The target is an Hpt domain-containing protein from Micrococcaceae, or possibly one domain of it: MHLVGFGTKLDTAPIRKLAEDLSAEAALRFVDDYLGMLPGRLKRILRAVDQEDAKVALDALLSLRVTSSMSGALDTAASCRELESLVRAGHFAQARAEATRLSTELHYLQDAAPDVLQRARDELSRTSWN

The starting binder is a nanobody: QVKLEESGGGLVQAGRSLRLSCAASEHLSGFFFVGWFRQAPGKERESVAVIHVSFGVISYADSVKGRFTISRDNAKKTLYLQMNSLKPEDTAVYYCAAVGRGPNDHISWGQGTQVTVSS

Predicted structure:
Amino acid sequence: MHLVGFGTKLDTAPIRKLAEDLSAEAALRFVDDYLGMLPGRLKRILRAVDQEDAKVALDALLSLRVTSSMSGALDTAASCRELESLVRAGHFAQARAEATRLSTELHYLQDAAPDVLQRARDELSRTSWN
Amino acid sequence: QVKLEESGGGLVQAGRSLRLSCAASEHLSGFFFVGWFRQAPGKERESVAVIHVSFGVISYADSVKGRFTISRDNAKKTLYLQMNSLKPEDTAVYYCAAVGRGPNDHISWGQGTQVTVSS
Repeated sequence: MHLVGFGTKLDTAPIRKLAEDLSAEAALRFVDDYLGMLPGRLKRILRAVDQEDAKVALDALLSLRVTSSMSGALDTAASCRELESLVRAGHFAQARAEATRLSTELHYLQDAAPDVLQRARDELSRTSWN
Repeated sequence: QVKLEESGGGLVQAGRSLRLSCAASEHLSGFFFVGWFRQAPGKERESVAVIHVSFGVISYADSVKGRFTISRDNAKKTLYLQMNSLKPEDTAVYYCAAVGRGPNDHISWGQGTQVTVSS
């Protein structure tokens, strides 16, 4: 799990690609939508891992991994993949510890979100310079 | 609870094509994402192609980019996967999946359809 190196930022390349396909506003709304879904997705992961319910845990992790990748949260996607591996191996004590770390990391991501969204907005504005 | 039913799998020679279909019991427009996943024996289930429904954003696995195309027909409540230039490593059970927008939504899975690619 890459907690220290996550750095509270999203990779802006997926956001830039979204803005080319949609609009700058729509791309930012897409990321905001992702951030709004995180608390519920995390709660489901933590509960399933604590209950050692592999089927539910794997489904919840997969959902978070896919949407994290699409939203540019690549460190979060990598953490989900590692957790899926632990759950498949039946290492639920380790999975519980790693899921708790992921929850902490996502709090940092949510705290950093205004700065990340503003940086993405600034990048998208520069592409229309006269 | 949405029901998903895959069809179109089978045995096919490398280099050939298959088209998978997934019939849904509900309109696709209400989901957060819909997509295709696959699982080879002894391997982890992996995403193949996913559509974020509200924004139409599509993501492909690197291993299938340029060969596979996901599409949907909302009127028919059907998701498609066109698989061209098939390789033996594409051999897997292919699953259709849909996720709702609620905070506690579960992934709905189809039963899966076997795709076997022979050399």

Residues are numbered sequentially along each chain, not by an antibody scheme. Every structure and outcome here is computed, and no binding has been measured.

The site is mostly helical. The binder's CDR2 (Val50, His52, Phe55 and Val57) covers a hydrophobic patch that includes target Leu18, Leu22, Phe30, Val66 and Met70. In CDR1, Phe33 rests on target Val66 and Thr67, and Phe32 reaches toward a charged region containing target Asp33, Arg41 and Arg44. CDR3 runs from that region to target Asp59 and Leu62, where framework Phe37 and Trp109 join the interface. Each variant is built on, and compared with, the current lead, which at first is the starting design.

F32H, in CDR1, is predicted to improve binding. Phe32 lies against target Met37, Arg41 and Thr67, whereas histidine keeps Met37 and hydrogen-bonds to Arg41. Elsewhere, binder Asp105 meets target Ser63, and the losses include the salt bridge from binder Arg101 to target Asp33. A polar ring plausibly suits the neighboring arginine better than a hydrocarbon one. This variant becomes the current lead.

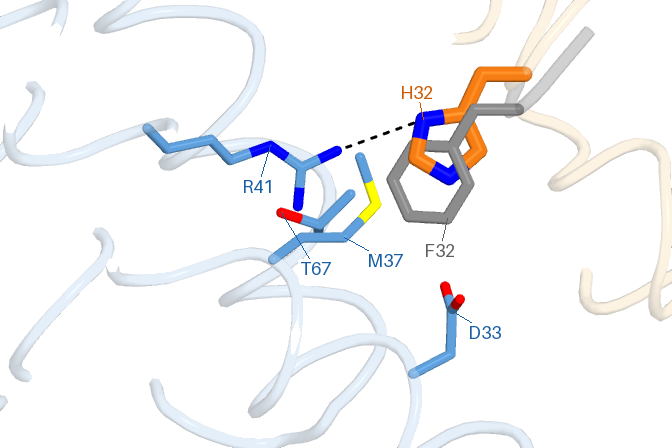
F32H near target Met37 and Arg41, with the old side chain gray, the new one orange and target residues blue. Throughout, dashed lines are the polar contacts of just the one model drawn; the description keeps to bonds found in a majority of the models.

F55H, in CDR2, is disfavored by the calculation and is not kept. Both rings touch target Arg29 and Phe30, and histidine turns a packing contact with Asp33 into a hydrogen bond. That bond may not compensate for having a smaller, less hydrophobic ring against Phe30.

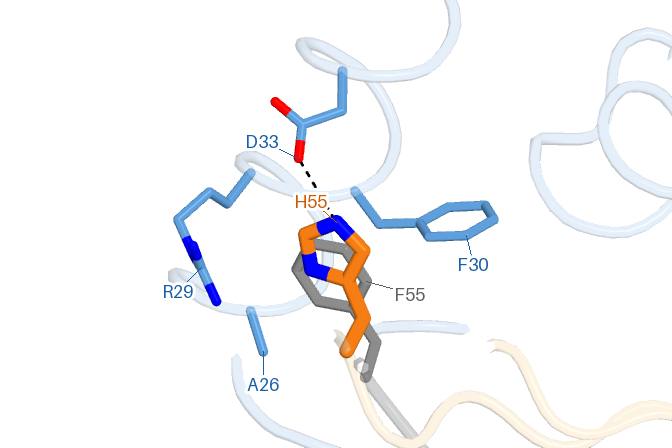
F55H beside target Arg29, Phe30 and Asp33.

Combining H32S, V50F, H52P and F55W gives a variant far inferior by the score. The binder cannot be placed reliably, so its new contacts are unknown. In the lead, Val50 and His52 share target Met70. Phenylalanine could crowd that spot and proline could distort the loop, but no single substitution can be blamed.

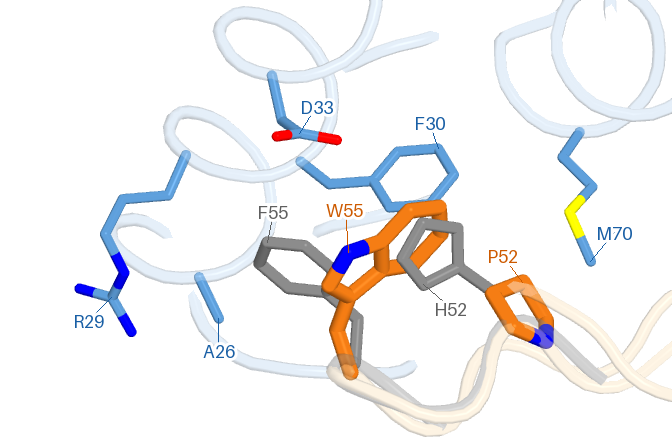
F55W and H52P overlaid on the lead's pose, near target Arg29, Phe30, Asp33 and Met70.

V57M, G102L, P103Q and D105N together are expected to hurt. Met57 stays on target Phe30 and trades Leu22 for Leu18. Position 102 has no stable contact before or after, and Gln103 loses a backbone hydrogen bond to target Arg44. The lead's Asp105 forms salt bridges with target Arg41 and Arg44, while neutral Asn105 offers only a backbone hydrogen bond to Arg44. The missing charge is a likely contributor, though it is not isolated here.

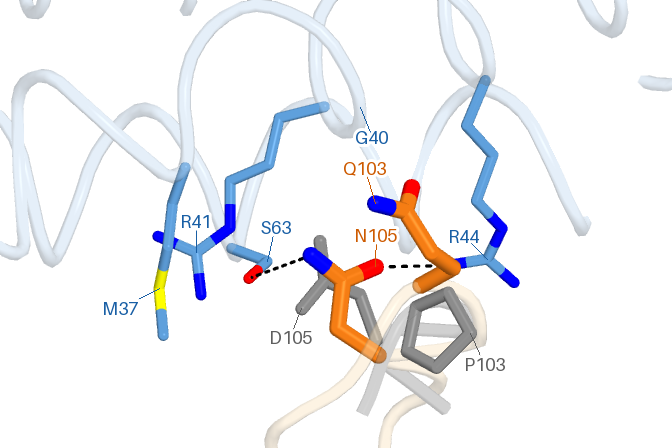
D105N and P103Q with target Arg41, Arg44 and Ser63.

F33R with N104G is predicted to impair binding severely, leaving no trustworthy model of the complex. Arginine puts a charge where Phe33 covers target Val66 and Thr67, probably a poor match. Glycine may also loosen CDR3 where Asn104 makes a backbone hydrogen bond to target Arg44.

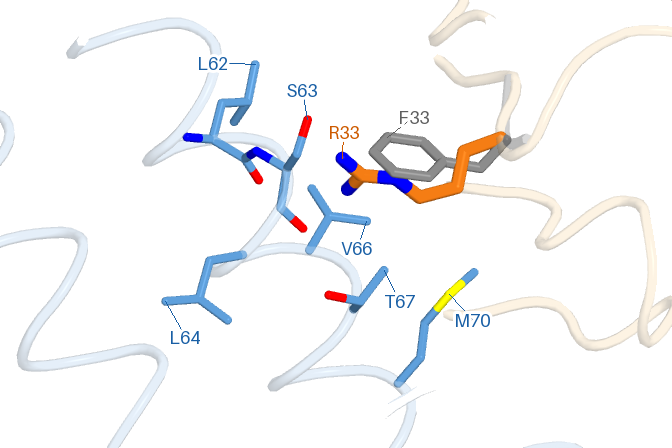
F33R superimposed on the lead's pose, near target Val66 and Thr67.

D105R alone is strongly disfavored by the calculation. The variant's orientation is uncertain, but the old contacts suggest a reason. Reversing the charge removes the partner of target Arg41 and Arg44 and substitutes a side chain they should repel.

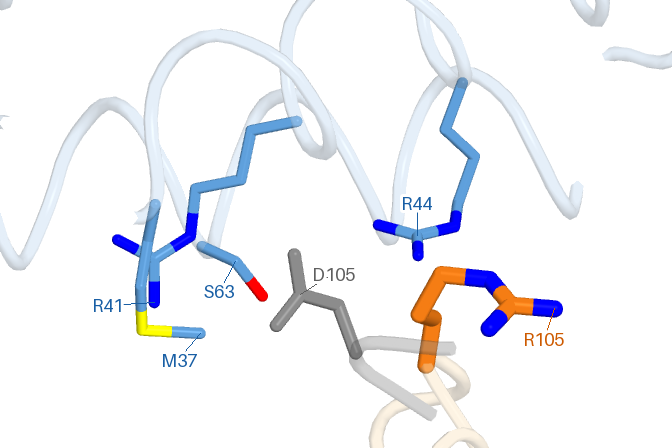
D105R placed on the lead's pose, with target Arg41, Arg44 and Ser63.

F33Q is expected to reduce affinity sharply, and again no dependable pose emerges. Glutamine is uncharged, so position 33 can suffer without any added charge. The surface at target Val66 and Thr67 appears to need the broad nonpolar face that phenylalanine supplies.

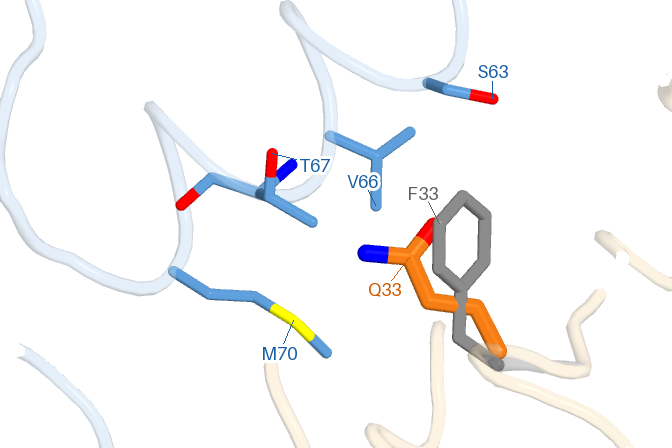
F33Q overlaid on the lead's pose, beside target Ser63, Val66 and Thr67.

The CDR2 pair F55L and V57L is inferior by the score. Leu55 holds target Phe30 and gains Leu22 but leaves Arg29 and Asp33, while Leu57 adds target Leu18 and Met70. Binder His32 gains a hydrogen bond to target Asp33, and binder Asp105 parts from target Ser63. Wider hydrophobic contact does not guarantee a gain, perhaps because the ring at 55 is worth more. The current lead still carries only F32H.

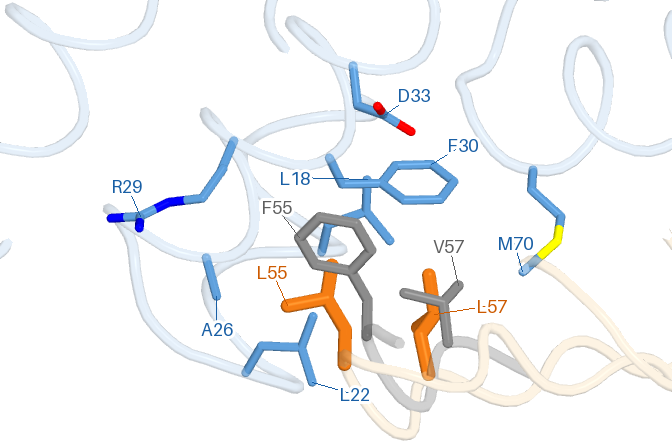
F55L and V57L among target Leu18, Leu22, Phe30 and Met70.

F55Y with I107V is predicted to improve binding greatly. Tyr55 keeps a six-membered ring on target Phe30 and hydrogen-bonds to Asp33, possibly combining the advantages of phenylalanine and histidine. In CDR3, Val107 retains isoleucine's contacts with target Asp59 and Leu62 and adds backbone hydrogen bonds to Lys55 and Asp59, as though the shorter side chain lets the main chain approach.

Other contacts appear as well: binder Glu44 meets target Ser85, and binder Ser47 and Asp105 hydrogen-bond to target Arg65 and Ser63, respectively. The credit cannot be divided between the substitutions, and both enter the current lead.

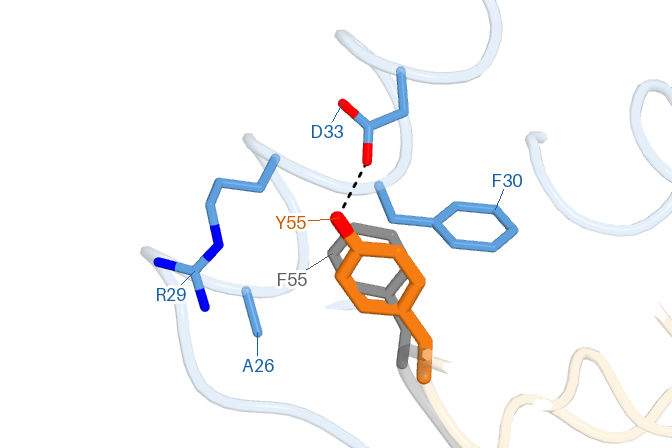
F55Y next to target Arg29, Phe30 and Asp33.

V57I, P103D, N104Q and V107F are jointly expected to reduce affinity and are set aside. Ile57 loses target Leu18, and positions 103 and 104 give up their faint contact with target Arg44. Phe107 reaches target Ser63 but lacks the backbone bond to Lys55. Despite some gains elsewhere, the framework loses its hydrogen bonds to target Ser85 and Arg65. Extra bulk at 107 could explain this, although the other substitutions may contribute.

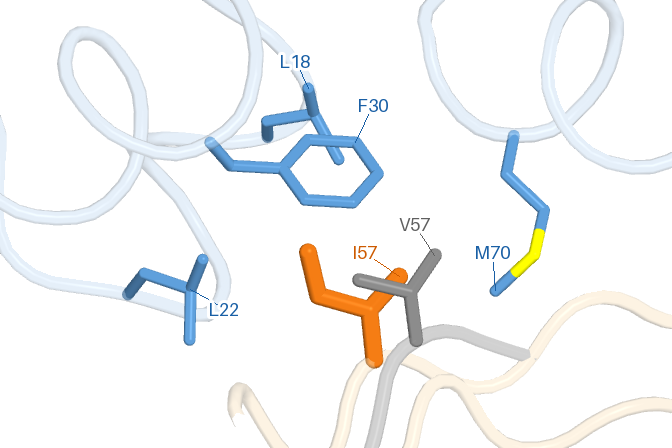
V57I with target Leu18, Leu22, Phe30 and Met70.

Y55G is far inferior by the score, and the binder has no well-defined placement. Glycine removes both the ring on target Phe30 and the hydroxyl available to Asp33, and may make CDR2 more flexible. This single substitution points to Tyr55 as an anchor.

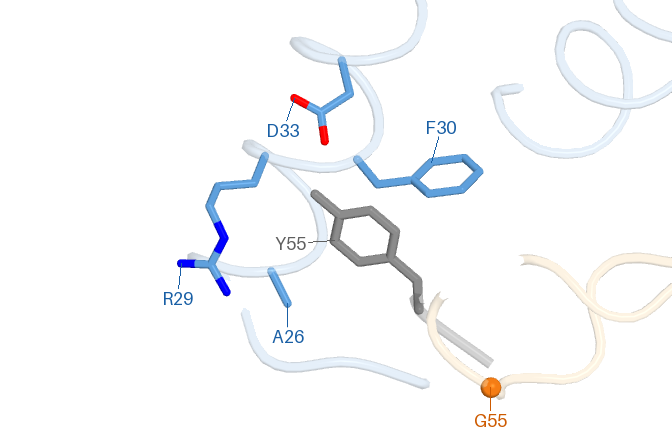
Y55G superimposed on the lead's pose, near target Phe30 and Asp33.

V53T leaves the score essentially unchanged and is not adopted. Neither valine nor the similarly shaped threonine contacts the target consistently, so this CDR2 position seems to lie outside the working interface.

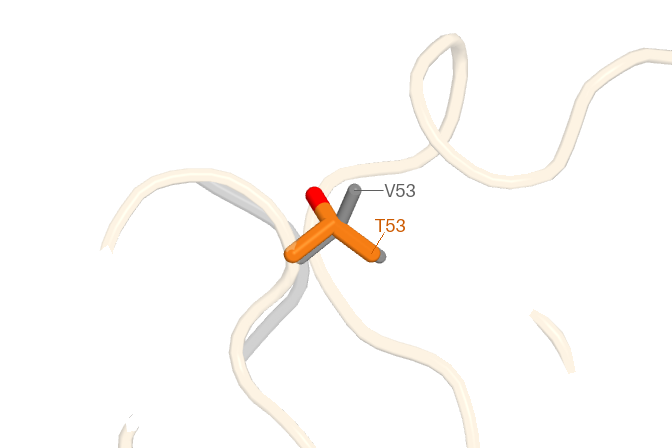
V53T, with no target residue close enough to draw.

N104D with H106T is expected neither to help nor to hurt, and the lead stands. Position 104 only grazes target Arg44 in either form. His106 brushes target Lys55 and Asp59, and threonine brushes only Asp59. Such marginal contacts probably contribute little.

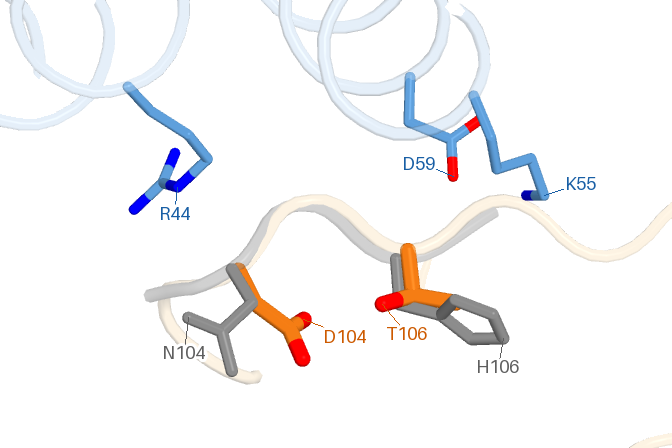
H106T and N104D near target Arg44, Lys55 and Asp59.

The calculation heavily disfavors the combination of F33I, V99K, N104W and D105Q, and offers no reliable geometry for it. Val99 and Asn104 are peripheral in the lead, but Phe33 covers target Ser63, Val66 and Thr67, and Asp105 pairs with target Arg41 and Arg44. Losing that ring and that charge fits the earlier results, though the bulkier residues at 99 and 104 could also matter.

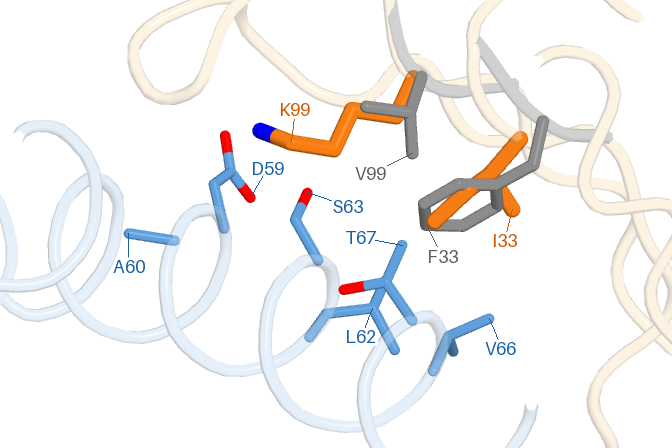
F33I and V99K placed on the lead's pose, with target Ser63, Val66 and Thr67.

N104D by itself is about level with the current lead by the score and is not taken up. Like asparagine, the aspartate only skims target Arg44. An acid near an arginine does not necessarily form a salt bridge.

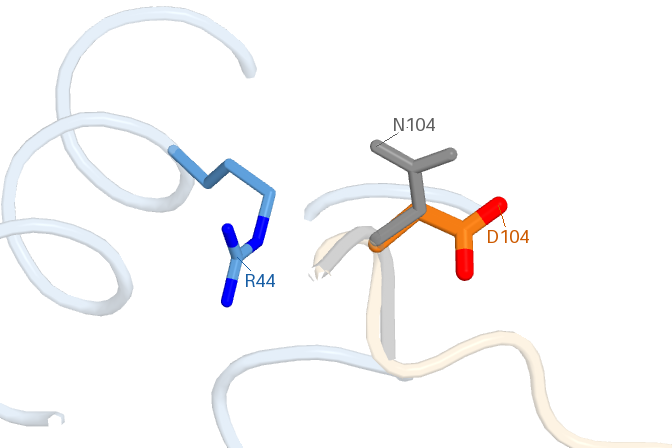
N104D beside target Arg44.

H32E, V99A, G100S and N104D together are expected to enhance affinity. His32, which in this lead rests only on target Met37, gives way to a glutamate that forms a salt bridge with target Arg41. Ala99 and Asp104 remain at the margins, by target Ser63 and Arg44, and position 100 still makes no lasting contact. Binder Phe33 loses target Thr67, and binder Asp105 loses its hydrogen bond to target Ser63. The new charge pair is the most visible explanation, but effects of 99 and 100 on loop shape cannot be excluded. All four substitutions are carried forward.

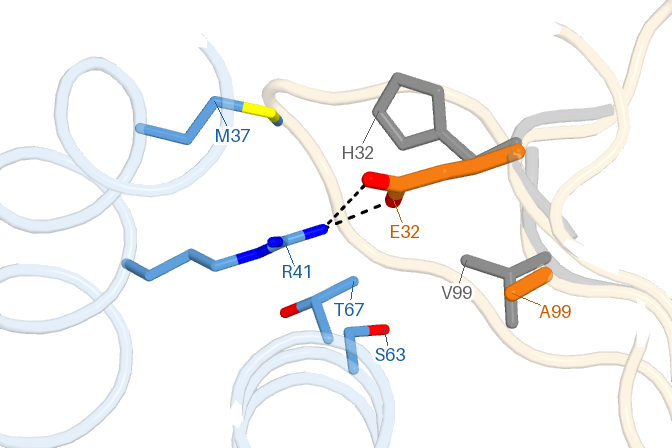
H32E and V99A with target Met37, Arg41 and Ser63.

F33L, V50I, Y55A and H106A in combination are predicted to impair binding greatly, and the binder sits differently on the target. Leu33 lies on target Phe30 instead of Ser63 and Val66. Ile50 only grazes target Arg29, Ala55 lightly meets target Met37 and Arg41, and Ala106 has no stable partner. Removing the aromatic rings at 33 and 55 may release the original orientation.

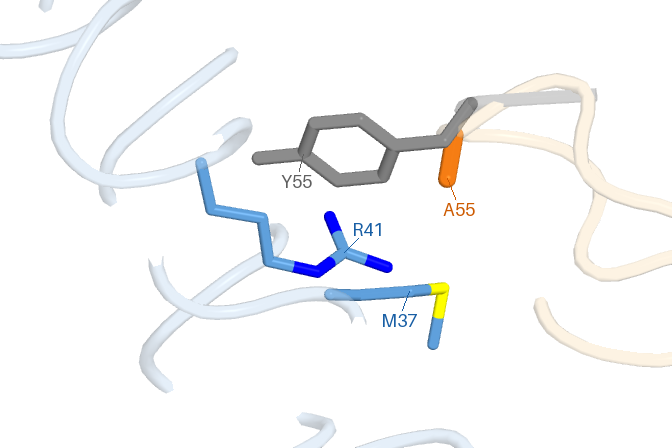
Y55A near target Met37 and Arg41, with the earlier binder overlaid on the variant's pose.

The best design overall carries F32E, F55Y, V99A, G100S, N104D and I107V relative to the start. It is far superior to the start by the score, and its interface is predicted with confidence: QVKLEESGGGLVQAGRSLRLSCAASEHLSGFEFVGWFRQAPGKERESVAVIHVSYGVISYADSVKGRFTISRDNAKKTLYLQMNSLKPEDTAVYYCAAASRGPDDHVSWGQGTQVTVSS

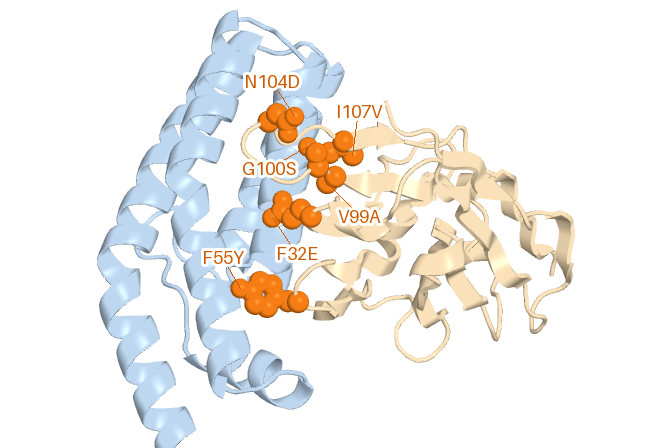
The final complex, with the target pale blue, the binder pale orange and side chains that differ from the start as orange spheres.

For this target, the predictions favor aromatic anchors flanked by acidic side chains. The anchors are binder Phe33, on target Ser63 and Val66, and binder Tyr55, which covers target Arg29 and Phe30 and hydrogen-bonds to Asp33. Binder Glu32 and Asp105 complement target Arg41. Binder Val50, His52 and Val57 cover the patch around target Met70, while a compact Val107 sits on target Leu62 with backbone bonds to Lys55 and Asp59. Framework Phe37 and Trp109 also meet Leu62, and Glu44 pairs with target Arg88, though these framework positions are never varied.

The preferences for Glu32, for Val107 and for tyrosine over phenylalanine at 55 rest on combined substitutions and are less certain. Binder positions 53, 104 and 106 tolerate the modest changes tried. The calculation argues most clearly against replacing Phe33 with a polar residue, stripping the ring from position 55, or putting a positive charge at 105, opposite the target's arginines.